User: The site on this zinicin-like metallopeptidase from Sediminivirga luteola mixes greasy leucines with charged glutamates, across helices and loops. How can a nanobody cover the nonpolar patches without leaving the polar groups stranded?

Target: MNDARRLRRDRRGRGLRGPLLDSVHPAARRRELVFERNYAGQLRALRRRHPELEAVRFGLQRVPVFPAGEDLPLGRVLPASEASPAHIVLFRRPIETRAQDSRELPEIIGEVLRQQVALLLGIDEDEV

Starting nanobody: EVQLVESGGGLVQAGGSLRLSCVASGITFGNIATAWYRQPPGNERDWVATIVGTMKLYADSVKGRFTVSRDNAKNTLYLQMNSLEPEDTATYYCWDYASKIWGQGTLVTVSS

Predicted structure:
Amino acid sequence: MNDARRLRRDRRGRGLRGPLLDSVHPAARRRELVFERNYAGQLRALRRRHPELEAVRFGLQRVPVFPAGEDLPLGRVLPASEASPAHIVLFRRPIETRAQDSRELPEIIGEVLRQQVALLLGIDEDEV
Amino acid sequence: EVQLVESGGGLVQAGGSLRLSCVASGITFGNIATAWYRQPPGNERDWVATIVGTMKLYADSVKGRFTVSRDNAKNTLYLQMNSLEPEDTATYYCWDYASKIWGQGTLVTVSS
Repeated sequence: MNDARRLRRDRRGRGLRGPLLDSVHPAARRRELVFERNYAGQLRALRRRHPELEAVRFGLQRVPVFPAGEDLPLGRVLPASEASPAHIVLFRRPIETRAQDSRELPEIIGEVLRQQVALLLGIDEDEV
Repeated sequence: EVQLVESGGGLVQAGGSLRLSCVASGITFGNIATAWYRQPPGNERDWVATIVGTMKLYADSVKGRFTVSRDNAKNTLYLQMNSLEPEDTATYYCWDYASKIWGQGTLVTVSS
């Protein structure tokens, strides 16, 4: 049975139903895969230069919870605690909005990753 | 001039302990990340541990056995190494992330 026929009506997020909202629009999934591929590539390059990042978890979320009074963040650092390892999270939609098109994604993702690693290590971004 | 000088290495039997020190001059450690790396004979330099303020990061191979610490009043980075194994044999180096300076290294040899 072909579930693609139940796909959502558009990409603006208007009133799509249940499970169809979650997963199956081909263009949205393609954009996610492109982003994920660029993210993995940039992260791999960064880890070669900074092996301590093996102790850091890297995550990806669609959007942040909006902080009051700030610009929309592109990423966030969560320092290590007794309960959890250090974690860096990138926010896909804000980063995509910054890009003129998908060809800019590798550079922007790399910049955001370096910004988060700089915050984690207490150094300037150009020192990463 | 920034210098990092490691000390405390030596020969120790498996299961033993050592404490390494790295004294900095020309730079103040503060809240900037500093790290220990090690280079086993004939191999590339491997990351061991990093400290940033109160946050400590460890390579999986040393987690639970090694403890990194820093005494900012003495401008000294420490590595307490417990339960040493022959695989821990290496020259240990201090690394400062901001200045990108290595120390000269201190040799640790763990005999079985």

Reply: That depends on the size, charge and reach of its side chains. All structures and outcomes here are computed predictions, with nothing measured in an assay. Each design mutates the template, meaning the best nanobody so far, and is compared with it. Numbering is sequential along each chain, with no antibody scheme.

User: What does L57Y do in CDR2?

Reply: It ranks far worse. The binder's Leu57 rests against target Ala55, and with tyrosine the complex cannot be modelled reliably. A rigid ring with a hydroxyl may fit this nonpolar spot poorly.

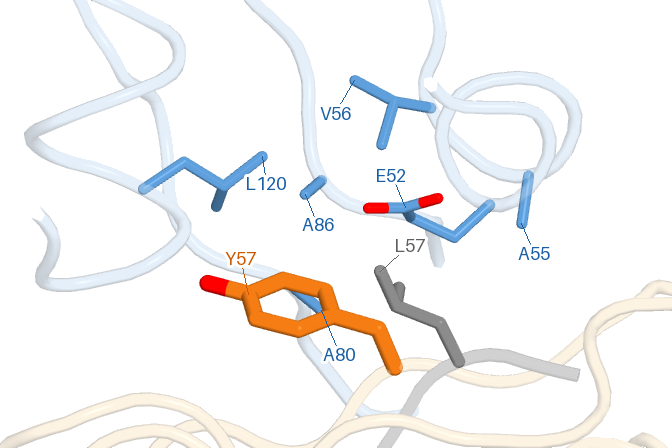
L57Y near target Ala55, Val56 and Leu120, with the old side chain gray, the new one orange and target residues blue. Dashes in these pictures mark polar contacts in a single prediction; the text counts only contacts that most of the models share.

User: And V52Y, in the same loop?

Reply: This is predicted to bind much worse. The binder's Val52 makes a compact hydrophobic contact with target Leu121. The tyrosine design has no dependable placement, possibly because the ring needs more room.

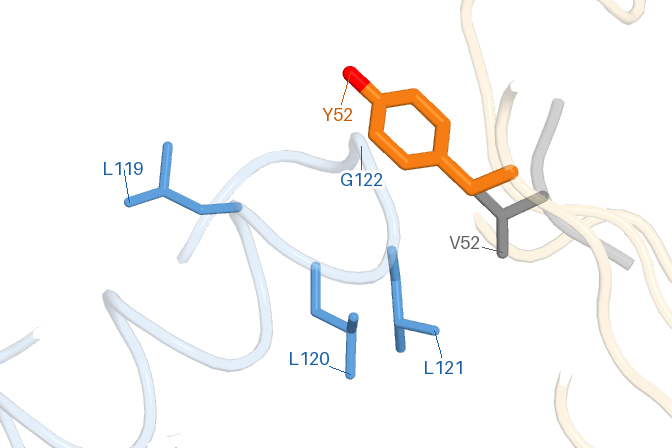
V52Y beside target Leu119, Leu120, Leu121 and Gly122.

User: What about Y97F in CDR3?

Reply: It is expected to reduce affinity sharply. The binder's Tyr97 lies against target Glu52, Leu121 and Ile123, and hydrogen-bonds to that glutamate. Phenylalanine lacks only the hydroxyl, yet its docking is uncertain, which suggests the glutamate needs a polar partner.

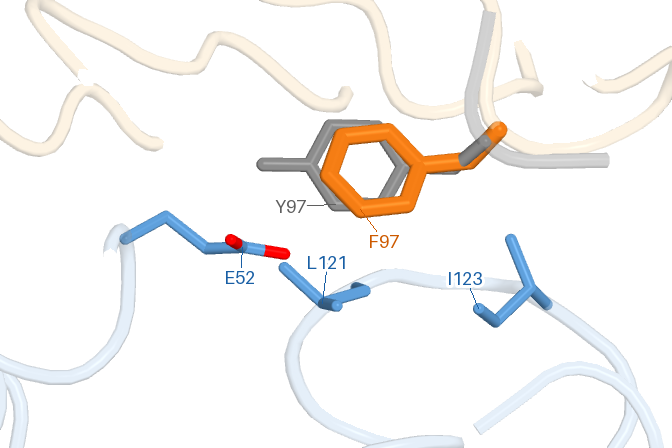
Y97F with target Glu52, Leu121 and Ile123.

User: How does T50D in CDR2 fare?

Reply: The design ranks far below the template. The binder's Thr50 only grazes target Glu52 and Leu121. No trustworthy complex emerges with aspartate, whose charge would plausibly repel the glutamate.

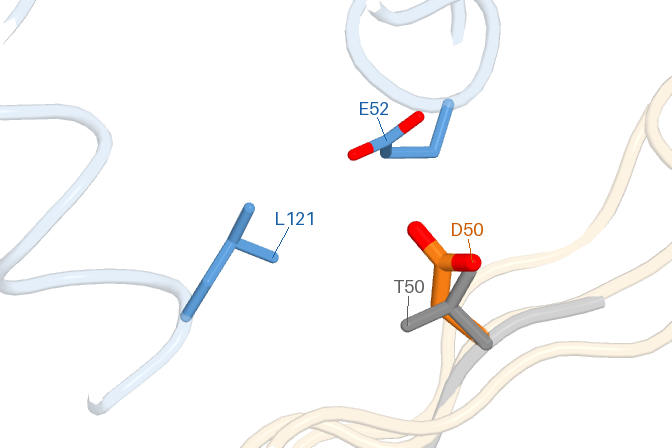
T50D, laid onto the template's pose, near target Glu52 and Leu121.

User: What happens with A33E in CDR1?

Reply: It is predicted to destabilize the complex severely. The binder's Ala33 nestles against target Leu121, and their backbones share a hydrogen bond. Glutamate leaves the arrangement unresolved, perhaps because it brings negative charge near both that leucine and target Glu52.

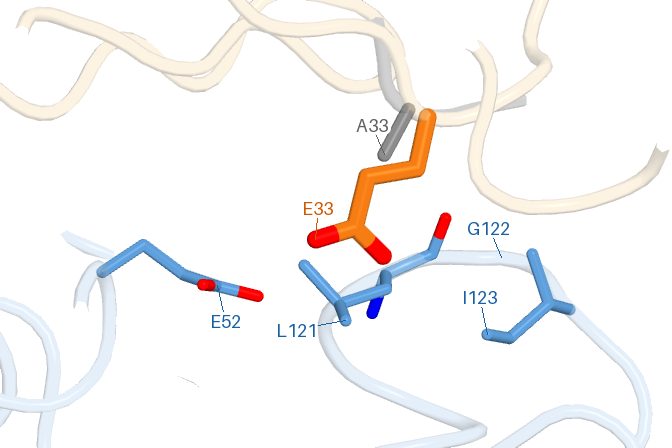
A33E, laid onto the template's pose, near target Glu52, Leu121 and Ile123.

User: What about T28D+Y97K+S99N, across CDR1 and CDR3?

Reply: This ranks better and becomes the template. The binder's Lys97 replaces tyrosine's contacts with a salt bridge to target Glu52, against which it also rests, and a hydrogen bond to target His50. Binder positions 28 and 99 have no lasting contact before or after.

There are costs: the binder's Ala33 loses its bond and packing with target Leu121, and its Lys100 loses a backbone bond to target Glu127. The new charge pair is a plausible reason for the net gain, though the mutations are not separated.

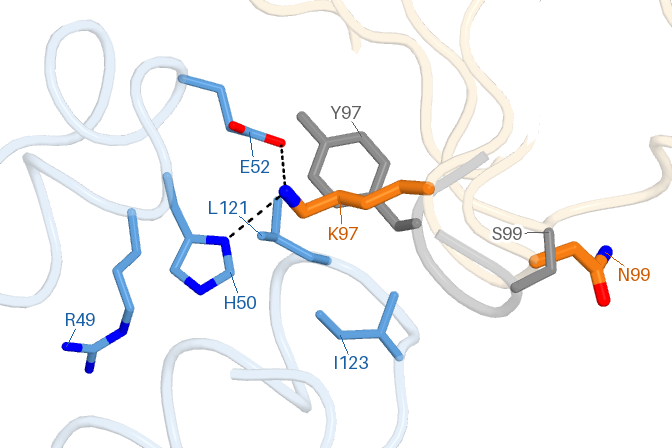
Y97K+S99N with target Arg49, His50, Glu52 and Ile123.

User: And F29I+G30S+T54E, in CDR1 and CDR2?

Reply: The ranking is essentially unchanged, so the template stays. None of these binder positions touches the target consistently in either design, which may explain the tolerance.

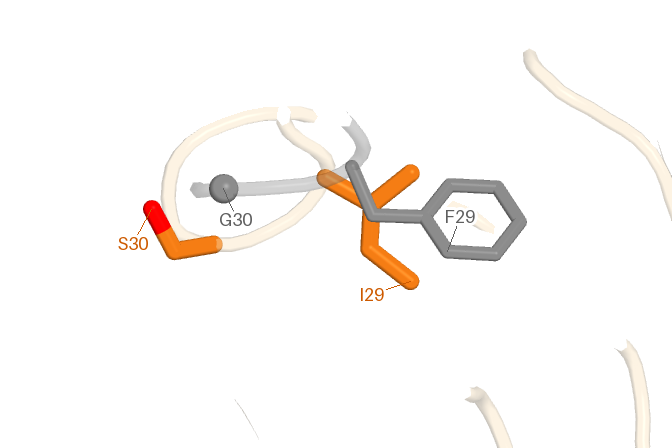
F29I+G30S, with no target residue close enough to draw.

User: How does V52Y behave on this template?

Reply: It ranks far worse here too. The binder's Tyr52 keeps valine's contact with target Leu121 and extends to Gly122, while the binder's Lys97 picks up target Ile123. These added contacts do not explain the drop, and they show that touching more need not help.

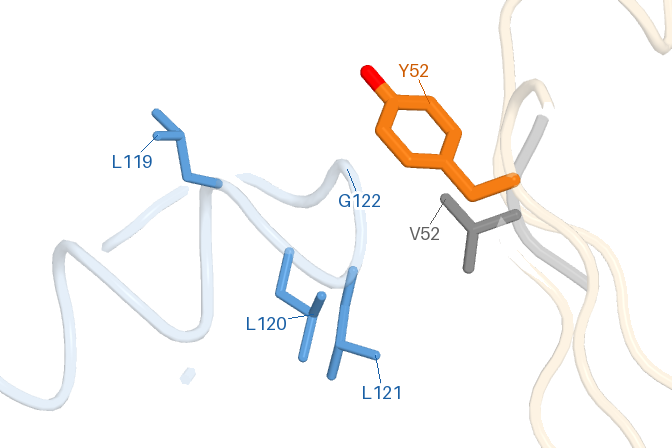
V52Y against target Leu121 and Gly122, with Leu119 and Leu120 nearby.

User: What does T50A+L57I+Y58A do to CDR2?

Reply: Predicted binding is much worse, and the pose is unreliable. In the template, the binder's Leu57 lies against target Glu52 and Ala55, which its Thr50 and Tyr58 respectively brush. Trimming those side chains and moving the leucine's branch could spoil the fit, but no single mutation can be blamed.

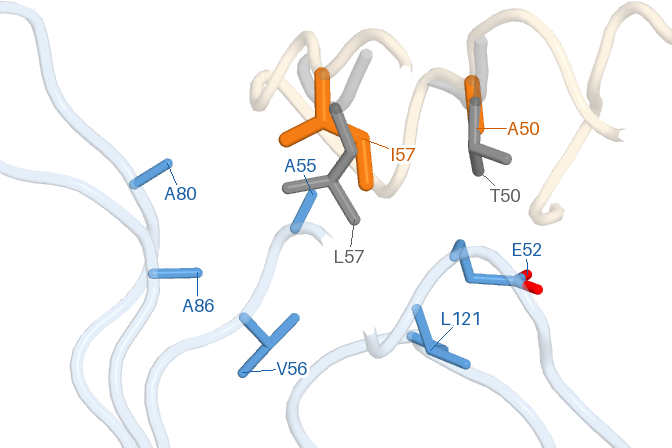
L57I+T50A, laid onto the template's pose, near target Glu52, Ala55 and Leu121.

User: And V52Y+M55L+L57K?

Reply: Together they are expected to reduce affinity greatly. The binder's Val52 normally meets target Leu121, its Met55 spans target Pro79, Ala80 and Leu120, and its Leu57 covers target Glu52 and Ala55. With all three replaced, no credible pose is found. V52Y is harmful alone, so this says little about the others.

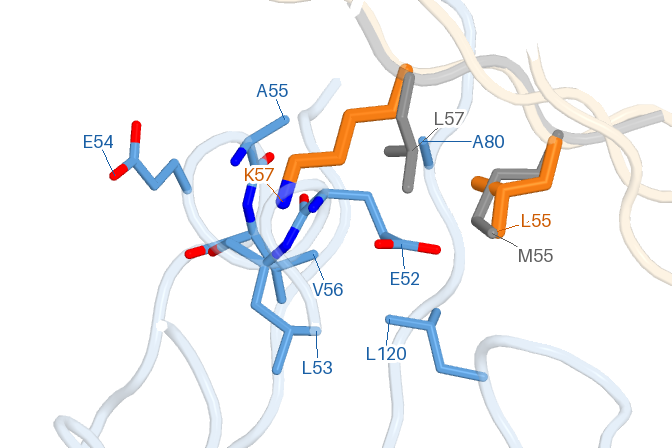
M55L+L57K, laid onto the template's pose, near target Glu52, Ala55, Ala80 and Leu120.

User: What about A33N?

Reply: It is predicted to bind better and is carried forward. In this template, the binder's Ala33 only skims target Leu121 and Ile123. Asparagine hydrogen-bonds to the backbone of target Leu121, and the binder's Lys97 gains contact with target Ile123. A short, neutral amide seems to suit a spot where glutamate does not.

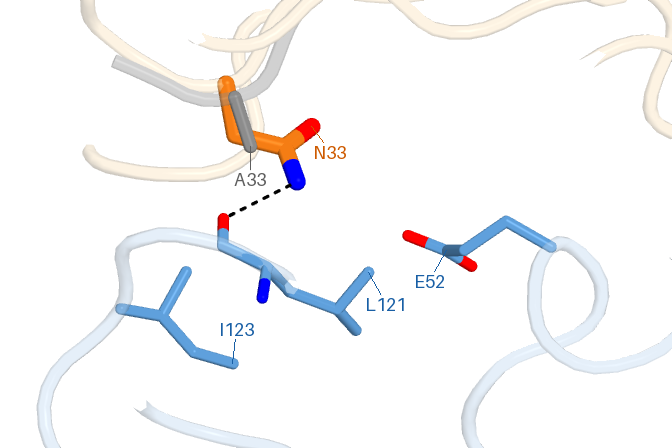
A33N with target Glu52, Leu121 and Ile123.

User: How does N33R+V52Q+K97S compare?

Reply: It ranks far lower, with no well-defined complex. It replaces the binder's Asn33 and Val52, both partners of target Leu121, and its Lys97, which engages target His50, Glu52 and Ile123. Serine has neither lysine's reach nor its charge, though any of these mutations could contribute.

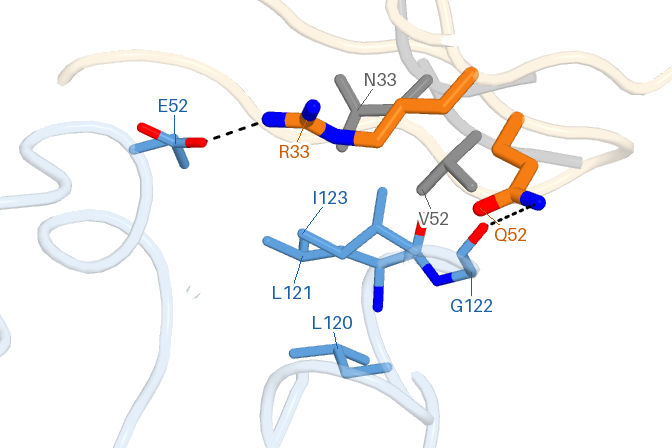
N33R+V52Q near target Glu52, Leu121 and Ile123.

User: What about I32G+G53R+A98N, one in each CDR?

Reply: The combination is predicted to stabilize the complex and becomes the template. The binder's Gly53 has no steady contact, whereas Arg53 hydrogen-bonds to the backbones of target Leu119 and Leu120. Its Ala98 just brushes target Glu127, whereas Asn98 bonds to the backbone of target Gly122. Binder position 32 stays out of contact.

This target stretch is the end of a helix, where free carbonyls typically welcome donors and positive charge. That may explain the gain, but the credit cannot be divided.

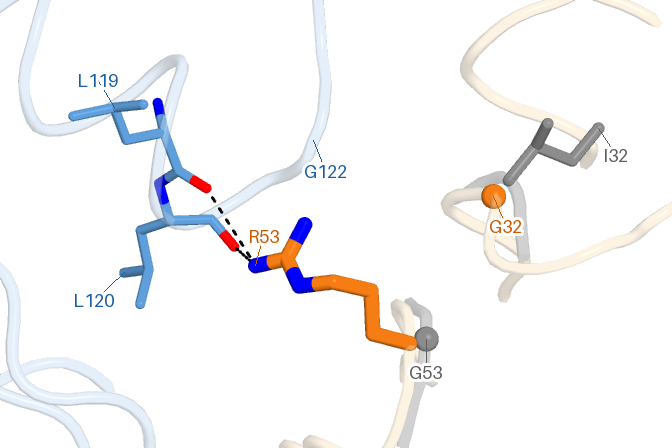
G53R+I32G with target Leu119, Leu120 and Gly122.

User: And K100Q in CDR3?

Reply: Affinity is expected to fall steeply. The binder's Lys100 forms a salt bridge with target Glu127 in this template, and neutral glutamine holds no contact. The binder's Asn33 also switches from target Leu121 to Glu52, and its Arg53 from target Leu119 and Leu120 to Gly122. The salt bridge may help hold the whole interface in register.

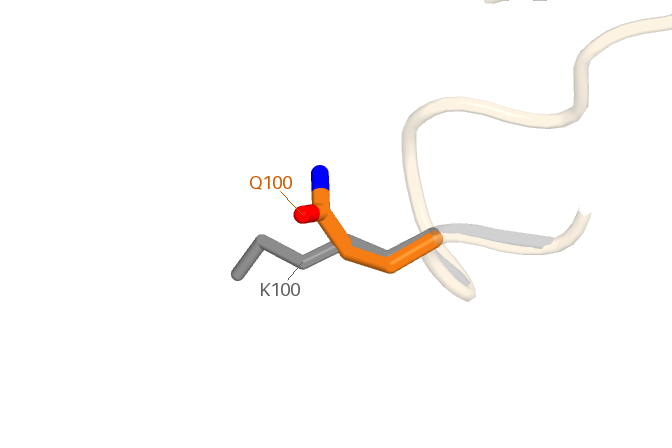
K100Q, with the old binder laid onto the new pose and no target residue close enough to draw.

User: What does L57F do?

Reply: It ranks worse. Phenylalanine keeps leucine's contact with target Ala55 and adds Val56 and Leu120. The binder's Asn33 and Thr50 also gain contacts with target Glu52. However, its Trp47 loses target Ala55, and its Met55 loses target Pro79 and Ala80. The ring appears to displace its neighbors, consistent with the poor result for tyrosine.

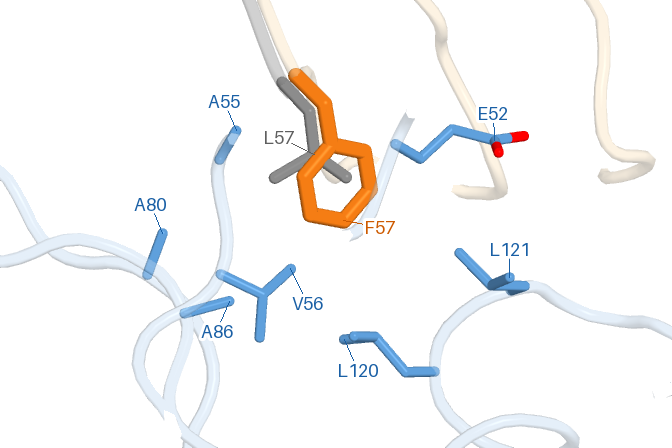
L57F among target Ala55, Val56, Ala80 and Leu120.

User: What about N33Y+Y58D+N98I?

Reply: This design is predicted to bind far worse. The binder's Tyr33 trades the backbone bond to target Leu121 for a bond to Glu52 and packing around Glu52, Leu121 and Ile123. Its Ile98 loses the bond to target Gly122 and merely grazes Glu127, while binder position 58 stays marginal.

The binder's Arg53 shifts from target Leu119 and Leu120 to Gly122, and its Met55 leaves target Pro79. The new packing apparently cannot repay these losses.

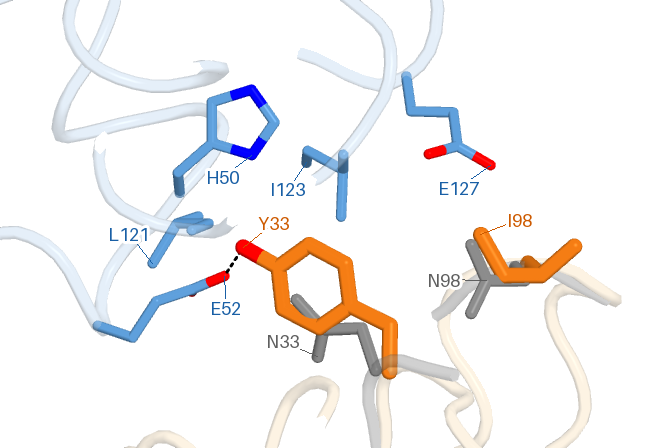
N33Y+N98I, with the old binder laid onto the new pose, near target Glu52, Leu121, Ile123 and Glu127.

User: And N33Y+K97V+N98T?

Reply: A large destabilization is predicted. The binder's Tyr33 again bonds to target Glu52 instead of Leu121, and its Thr98 to target Glu127 instead of Gly122. Its Val97 keeps none of lysine's contacts, including the salt bridge, while its Arg53 and Met55 shift as in the previous design. Losing both the charge pair and the backbone bonds is a likely cause.

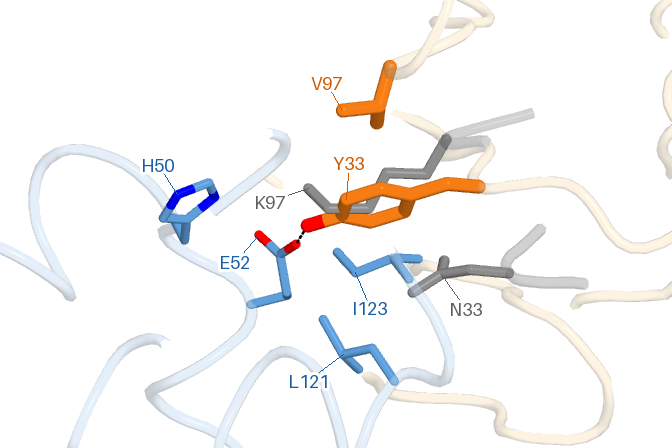
N33Y+K97V with target His50, Glu52, Leu121 and Ile123.

User: How does N33Y+A59V+K100R fare?

Reply: It ranks much worse. The binder's Tyr33 exchanges its backbone bond to target Leu121 for a bond to Glu52, and its Arg100, though still positive, does not keep the salt bridge to target Glu127. Binder position 59 only skims target Glu54 either way.

The binder's Trp47 and Asp60 also lose target Glu54, and its Lys97 loses target His50. Tyr33 is common to these poorly ranked combinations, but is never tested alone.

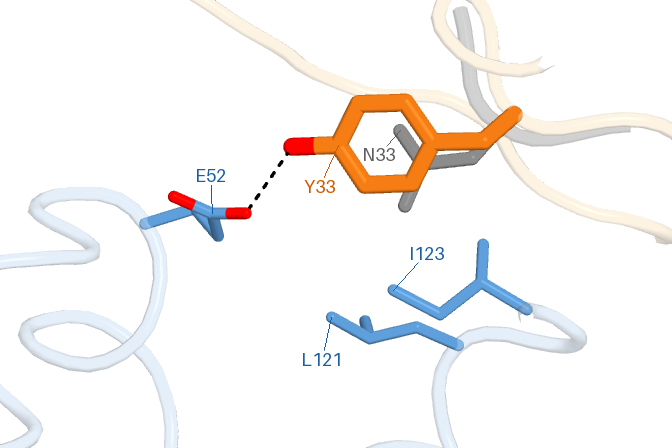
N33Y with target Glu52, Leu121 and Ile123.

User: Which design is best overall?

Reply: The one carrying T28D+I32G+A33N+G53R+Y97K+A98N+S99N. It ranks far better than the start, and its interface is predicted with confidence.

Final nanobody: EVQLVESGGGLVQAGGSLRLSCVASGIDFGNGNTAWYRQPPGNERDWVATIVRTMKLYADSVKGRFTVSRDNAKNTLYLQMNSLEPEDTATYYCWDKNNKIWGQGTLVTVSS

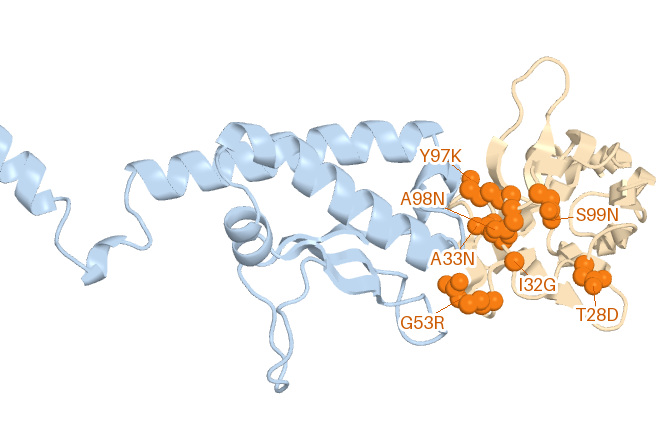
The whole final complex, with the target pale blue, the binder pale orange and side chains that differ from the start as orange spheres.

User: So what does this target want from a binder?

Reply: The predictions favor lysines at binder positions 97 and 100, paired with target Glu52 and Glu127. They also favor hydrogen-bond donors facing the target backbone from Leu119 to Gly122, supplied by the binder's Asn33, Arg53 and Asn98. Of these residues, only Asn33 and Lys100 are supported by single mutations.

Nonpolar contact comes from the binder's framework Trp47 over target Pro51, Glu52, Glu54 and Ala55, its Met55 over target Pro79, Ala80 and Leu120, and its Leu57 on target Ala55. The binder's Asp60 adds a backbone bond to target Glu54, despite their like charges.

The predictions argue for keeping the binder's Val52 and Leu57 aliphatic and avoiding aromatic rings there. They also disfavor acids at binder positions 33 and 50, and side chains at 97 or 100 that leave the target's glutamates without a partner.